Engineer: What is the target, and where does the binder sit?

Analyst: It is a pyridoxamine 5'-phosphate oxidase family protein from Streptomycetaceae, possibly just one domain. The site lies mostly on its strands, mixing hydrophobic and charged side chains. Every structure, gain, loss and neutral effect here is a computational estimate, not a measurement.

Engineer: The target sequence is MTSTREPLTERECLQLLAGARVGRLVYTAAALPAVLPMRFSFDRPGGFLLLLPGPEDVAHAVDGTIVAFEAGEIDASDGSGWTVTVLGQAVVEPMSPSAREPAQPGADLRLRAECVTGHRILPSLLASP

The starting binder, a 64-residue minibinder and our first template, is SYELVKIKREGDTIYYFFRDPDDNTAAIVAYDLKTEIADLFLIKLEKDENGRYRIVDVEFIRLN

Backbone model:
């Protein structure tokens, strides 16, 4: 079943987010659950994630709503790793400087890191090589 | 009980989307075809004054 998990402190969660670059946006569309993998960066001094660019229709659909964003890593050899989930309000990124013309289409989202939880996933003894 | 409402493939991941018609919960199972890792998002919803559902909590669980 599930791996043994240890809760991470908020500080540990934020440190892990600062080193991660991809995660999964969890939101609702038309009263149904949805998920979208996205690249992101964490602005640690500002306390927000910048979710880089998703489809414009998704960005506008979640603007002003509470969403979740999950980042994590897994060591496929023993199942160890970590996961961090951020719950907070998503806002379409305001008009940025001219550098907003990146190669990727779509709109950026800002997600405040309001509620941050995470776990360390410990290796399974039965999965050891 | 949860009812399966959608299946979606994104690259090497298959997403299974569930709603519980008896309460305000939903779930997403993400199955990675290459690693065989299964992840679960447990989602609590709340209906707003306009009758639209919004997320109030999400828990992530690594299933294997």

Mutations are always in the binder, and the partners they contact are the target's. What about F17L+P21F+L33E? F17 lies against target P33, A34 and V35, while P21 and L33 have no lasting contact.

Analyst: That candidate is predicted to impair binding. L17 reaches L32 and P33 but leaves A34 and V35, and the other two remain off the target. Leucine may cover this patch less well than a ring, though its effect isn't isolated.

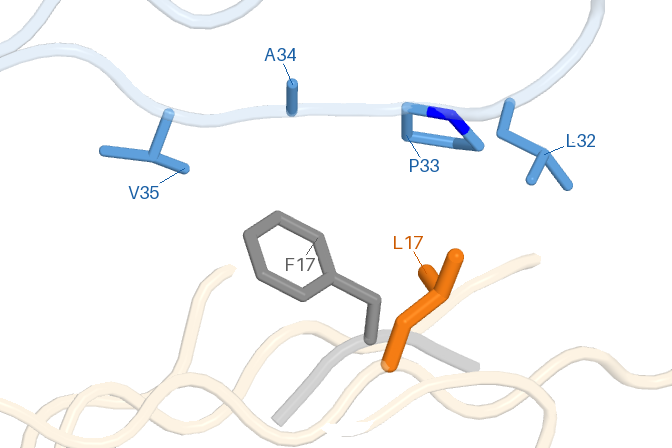
F17L beside target L32, P33, A34 and V35, with the old side chain gray, the new one orange and target residues blue. In every panel, a dashed line is a polar contact in that particular model; the description keeps to bonds found in a majority of the models.

Engineer: And F41L+F60T+I61F? F41 touches target R24, V26 and E70. F60 meets E70 and T83 and makes a backbone hydrogen bond to R5, which I61 grazes.

Analyst: Binding is predicted to be greatly impaired, and no reliable complex emerges. Removing two interface rings at once may cost too much packing.

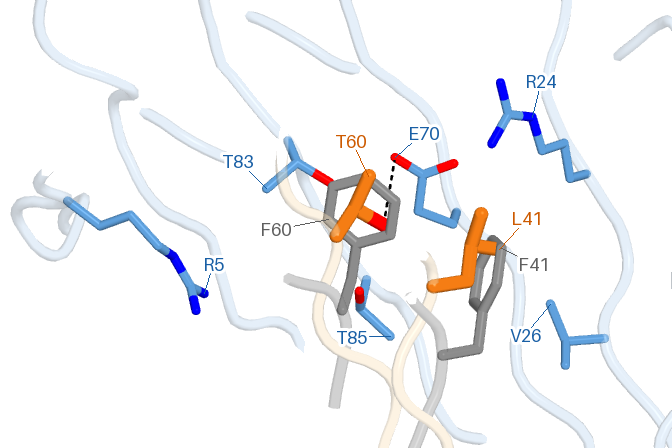
F60T and F41L near target R5, R24, V26, E70 and T83.

Engineer: How does D57G+R62F fare? D57 brushes target L87. R62 rests on I74 and I121, near the like-charged R24.

Analyst: This pair is predicted to impair binding severely, leaving the placement uncertain. Glycine could loosen the binder's strand, but the two effects can't be separated.

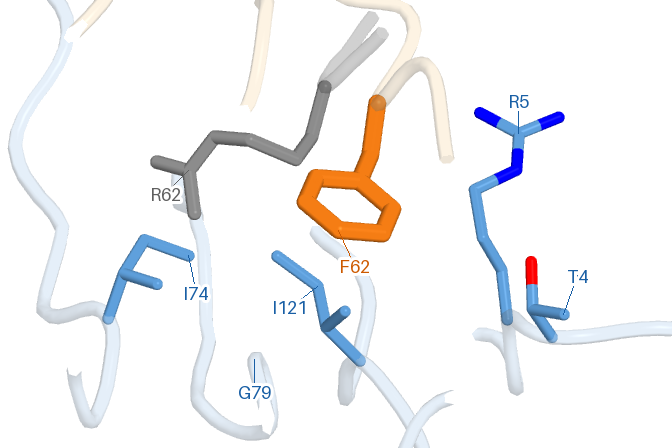
R62F near target R5, I74 and I121.

Engineer: What about E10D+P21F, where neither original residue holds a contact?

Analyst: It is predicted to improve binding and becomes the template. D10 grazes target P37 and F21 grazes L32, while binder V5 and R19 now lie against L32. Better coverage of that leucine may help, though neither mutation can claim the credit.

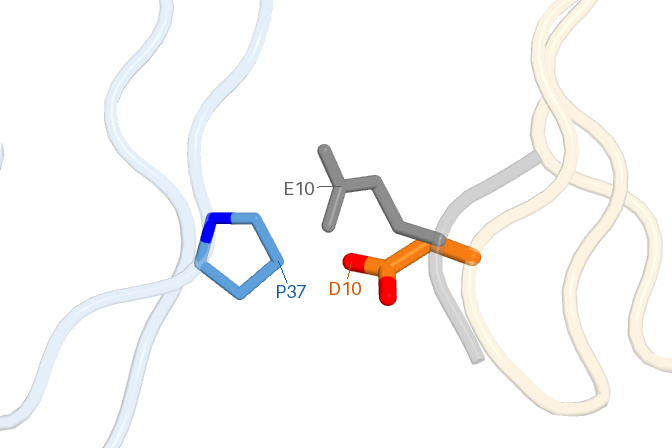
E10D beside target P37.

Engineer: Take D39R+V56I+R62F. D39 forms a salt bridge with target R24, V56 skims L87, and R62 meets I74 and I121.

Analyst: The three are predicted to impair binding sharply. Without a dependable model of the complex, the lost salt bridge is only one suspect.

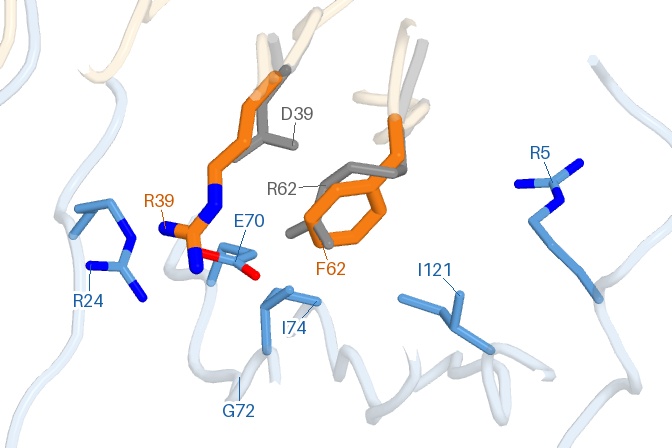
R62F and D39R near target R24, E70, I74 and I121.

Engineer: And T13I+L33E, both at positions that stay off the target?

Analyst: They are predicted to impair binding. Neither gains a partner, although binder E59 pairs with target R5 and binder I55 loses I66. The contacts don't explain the result, but both candidates with L33E fall behind.

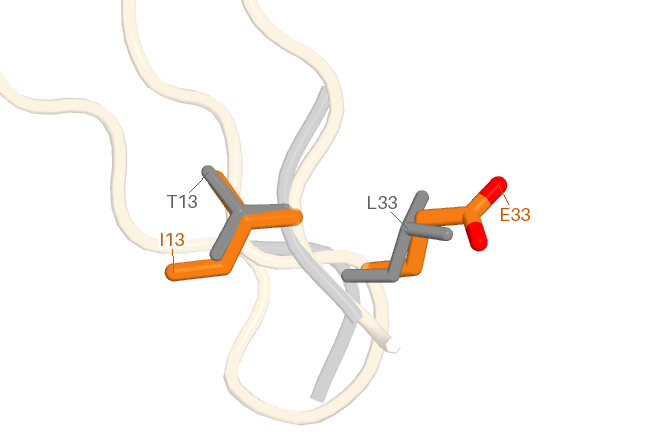
T13I and L33E, with no target residue close enough to draw.

Engineer: What of F41L+F60D+L63I? The two rings share target E70, and L63 has no regular partner.

Analyst: Binding is again predicted to be heavily impaired, with no trustworthy placement. F41L is common to both double ring replacements, and aspartate near E70 could add repulsion.

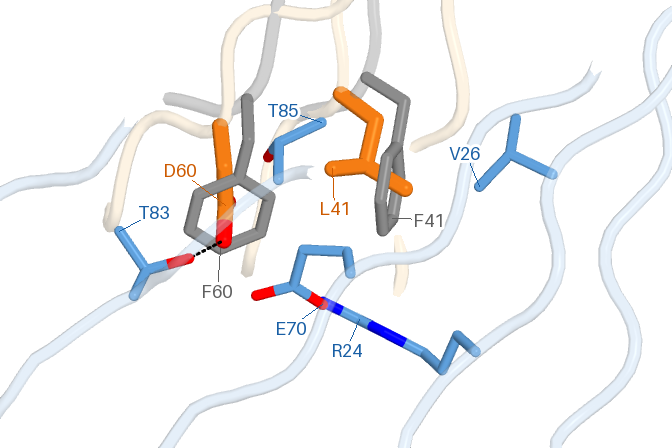
F60D and F41L near target R24, V26, E70 and T83.

Engineer: Suppose we take just D39R+V56I, changing the partners of target R24 and L87?

Analyst: That is predicted to impair binding greatly. R39 lies against I74 with no salt bridge, and I56 still only skims L87. An unpaired charge may be costly, or the change at 56 may be. This setback doesn't require R62F.

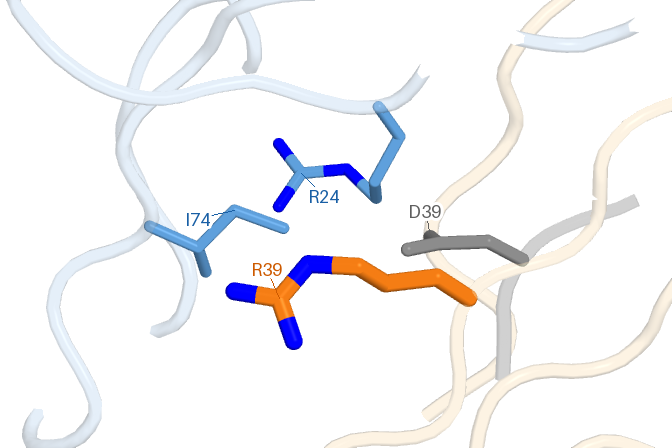
D39R near target R24 and I74.

Engineer: How about R54N+R62F? R54 has no stable contact, and R62 sits on target I74 and I121, close to R24.

Analyst: This pair is predicted to improve binding and joins the template. N54 contacts T65 and I66, hydrogen bonding to the I66 backbone. F62 keeps I74 and I121 without a positive charge near R24. Binder R52 also bonds to the target's D63 backbone. Both mutations look chemically suited, so R62F's earlier company may have caused those setbacks.

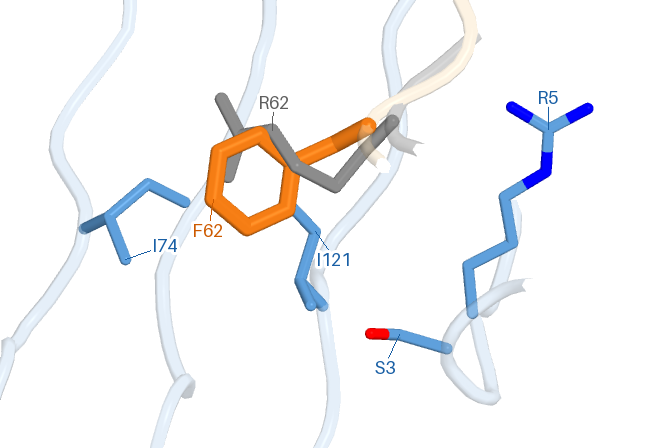
R62F near target S3, R5, I74 and I121.

Engineer: And F41M+I43Y? Both original residues touch target V26, and F41 also meets R24 and E70.

Analyst: The combination is predicted to impair binding. M41 keeps V26 and E70 but loses R24. Y43 adds P33 and a hydrogen bond to the Y27 backbone, yet its bulk may unsettle the fit, as binder R19 leaves target L32.

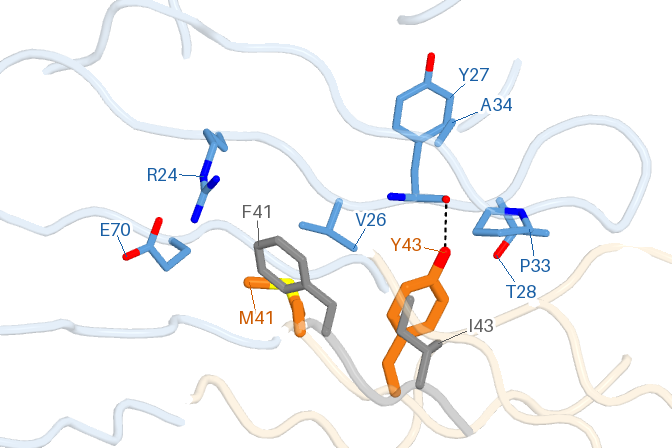
I43Y and F41M near target R24, V26, Y27, P33 and E70.

Engineer: What does Y53H+V58L do? Y53 lies against target T28 and A31, and V58 against A68, T85 and L87.

Analyst: It is predicted to leave binding about the same, so the template stays. H53 keeps both partners and adds a backbone hydrogen bond to T28, while L58 trades L87 for V26. Similar side chains seem tolerated.

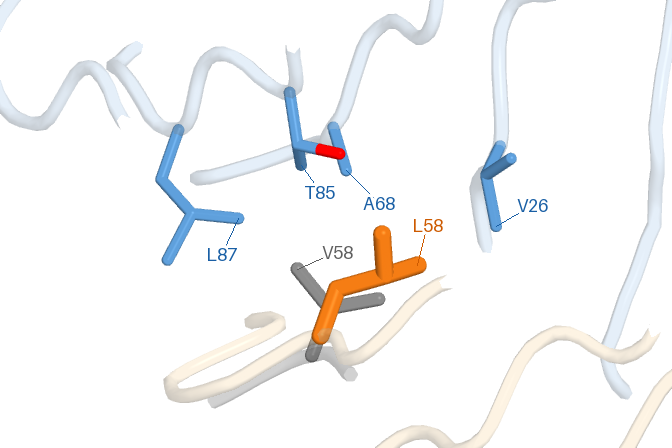
V58L among target V26, A68, T85 and L87.

Engineer: And A38V+F60T? A38 is off the interface, while F60 contacts target R5, E70 and T83.

Analyst: Little change in binding is predicted, and neither is kept. V38 gains no partner. T60 retains the backbone bond to R5 and hydrogen bonds to T85, while binder F62 picks up T83. The ring at 60 appears dispensable in this template.

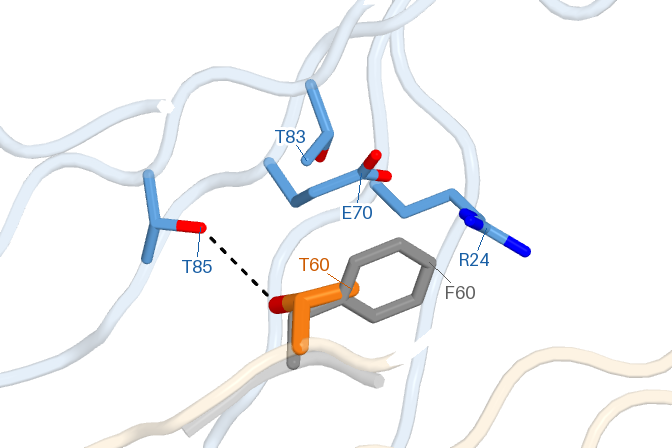
F60T near target R24, E70, T83 and T85.

Engineer: Consider D39E+L45E+V56N. D39 pairs with target R24, while L45 and V56 lightly touch T28 and L87.

Analyst: This is predicted to impair binding drastically, and the complex is uncertain. Making two hydrophobic strand residues polar may disturb the fold or the interface.

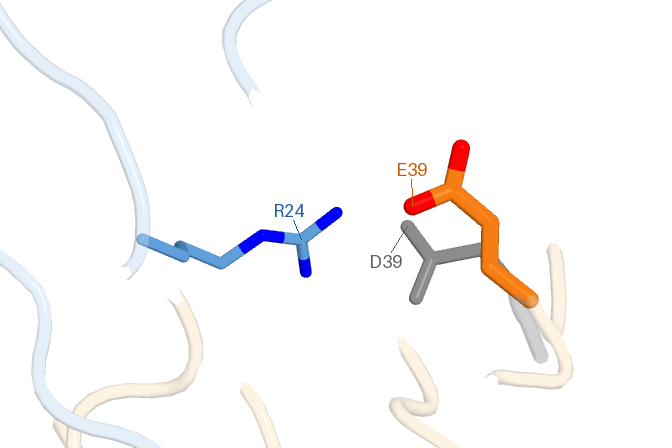
D39E near target R24, with the variant laid onto the template's pose.

Engineer: What about F41M+F62Y? F41 covers target R24, V26 and E70, and F62 covers I74 and I121.

Analyst: Binding is predicted to be essentially unchanged, so the template stands. M41 only brushes R24 and V26. Y62 keeps both isoleucines and hydrogen bonds to E70 and, backbone to backbone, to S3. Those gains may offset thinner packing at 41.

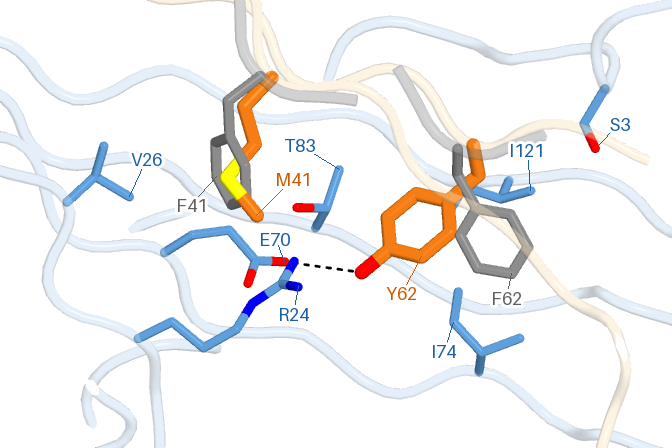
F62Y and F41M near target S3, R24, V26, E70, I74 and I121.

Engineer: And D39Y+I55V? D39 has its salt bridge to target R24. I55 contacts V26, V67 and L87 and pairs backbones with I66.

Analyst: Together they are predicted to impair binding. Y39 lies against R24 and hydrogen bonds to it, but offers no charge pairing. The shorter V55 keeps the backbone bond and loses V26. Either loss could matter.

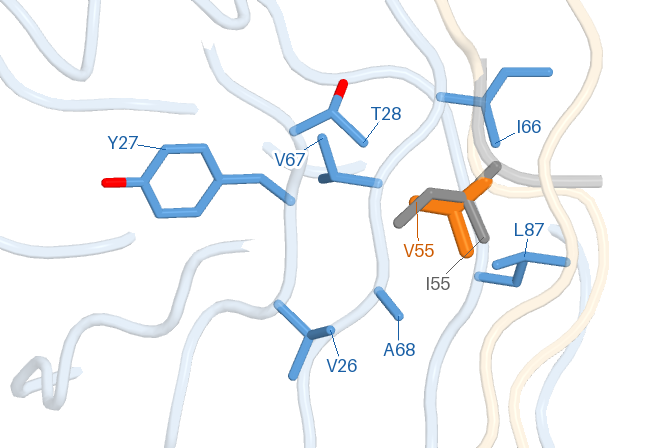
I55V near target V26, I66, V67 and L87.

Engineer: How does V5T+D39R+F60T fare? V5 touches target L32, D39 pairs with R24, and F60 meets R5, E70 and T83.

Analyst: It is predicted to improve binding, and all three enter the template. T5 keeps L32, and T60 keeps R5 and E70. R39 lies against R24 despite their like charges and forms a salt bridge with E70. The smaller residue at 60 may open access to that glutamate. Earlier D39R candidates retained F60 and carried V56I, so context probably matters.

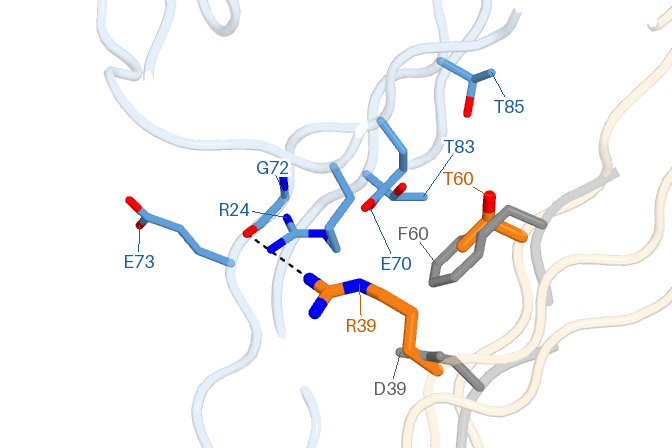
F60T and D39R near target R24, E70, T83 and T85.

Engineer: What about Y53M+N54S? Y53 rests on target T28 and A31. N54 meets T65 and bonds to the I66 backbone.

Analyst: That pair is predicted to impair binding. M53 keeps A31 and makes a backbone bond to T28 but loses its packing there. S54 just grazes I66, and binder I55 loses its backbone bond to that residue. Serine may be too short to secure this edge.

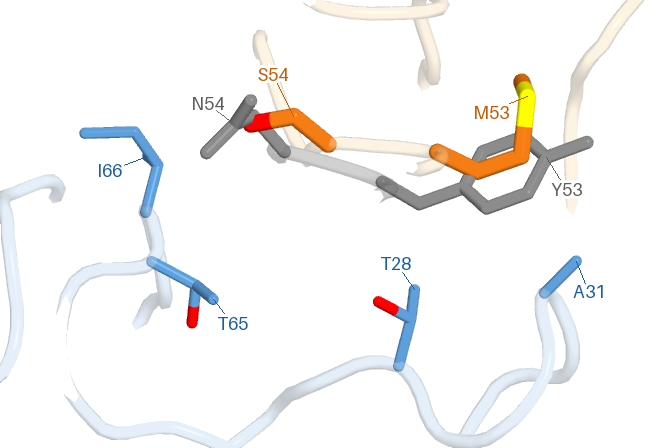
Y53M and N54S near target T28, A31, T65 and I66.

Engineer: And I43N+Y53E, where I43 touches target V26 and Y53 touches T28 and A31?

Analyst: It is predicted to impair binding severely, with no credible placement. Both put strongly polar groups against largely nonpolar surface, where shedding water is probably costly.

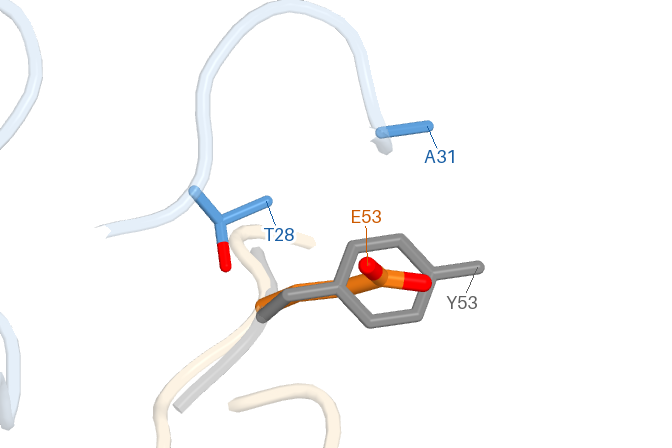
Y53E near target T28 and A31.

Engineer: Which design comes out best?

Analyst: The template carrying V5T+E10D+P21F+D39R+R54N+F60T+R62F, which is predicted to bind far better than the start. Its sequence is SYELTKIKRDGDTIYYFFRDFDDNTAAIVAYDLKTEIARLFLIKLEKDENGRYNIVDVETIFLN

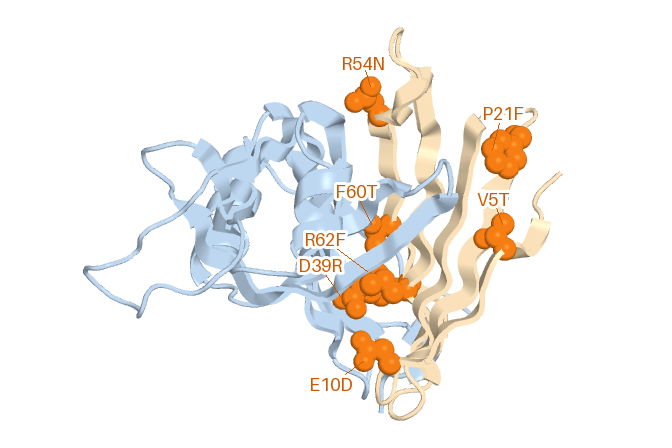
The whole final complex, with the target pale blue, the binder pale orange and side chains that differ from the start as orange spheres.

Engineer: So what does this target want from a binder?

Analyst: The predictions favor hydrophobic cover on the target's stretch from P33 to V35, supplied by binder Y15, F17 and I28, and on target V26, supplied by binder F41, I43 and I55. They favor a ring at binder 53 against target T28 and A31, asparagine at 54 to bond with target I66, and an aromatic residue at 62 over target I74 and I121. Binder 39 appears to need a charge partner: aspartate with target R24, or arginine with target E70 alongside threonine at 60.

They disfavor candidates with leucine at binder 41, glutamate at 33, glycine at 57, changes at 56, or strongly polar replacements at 43, 45 and 53. Each of those appears only alongside other mutations, so these are cautions about combinations.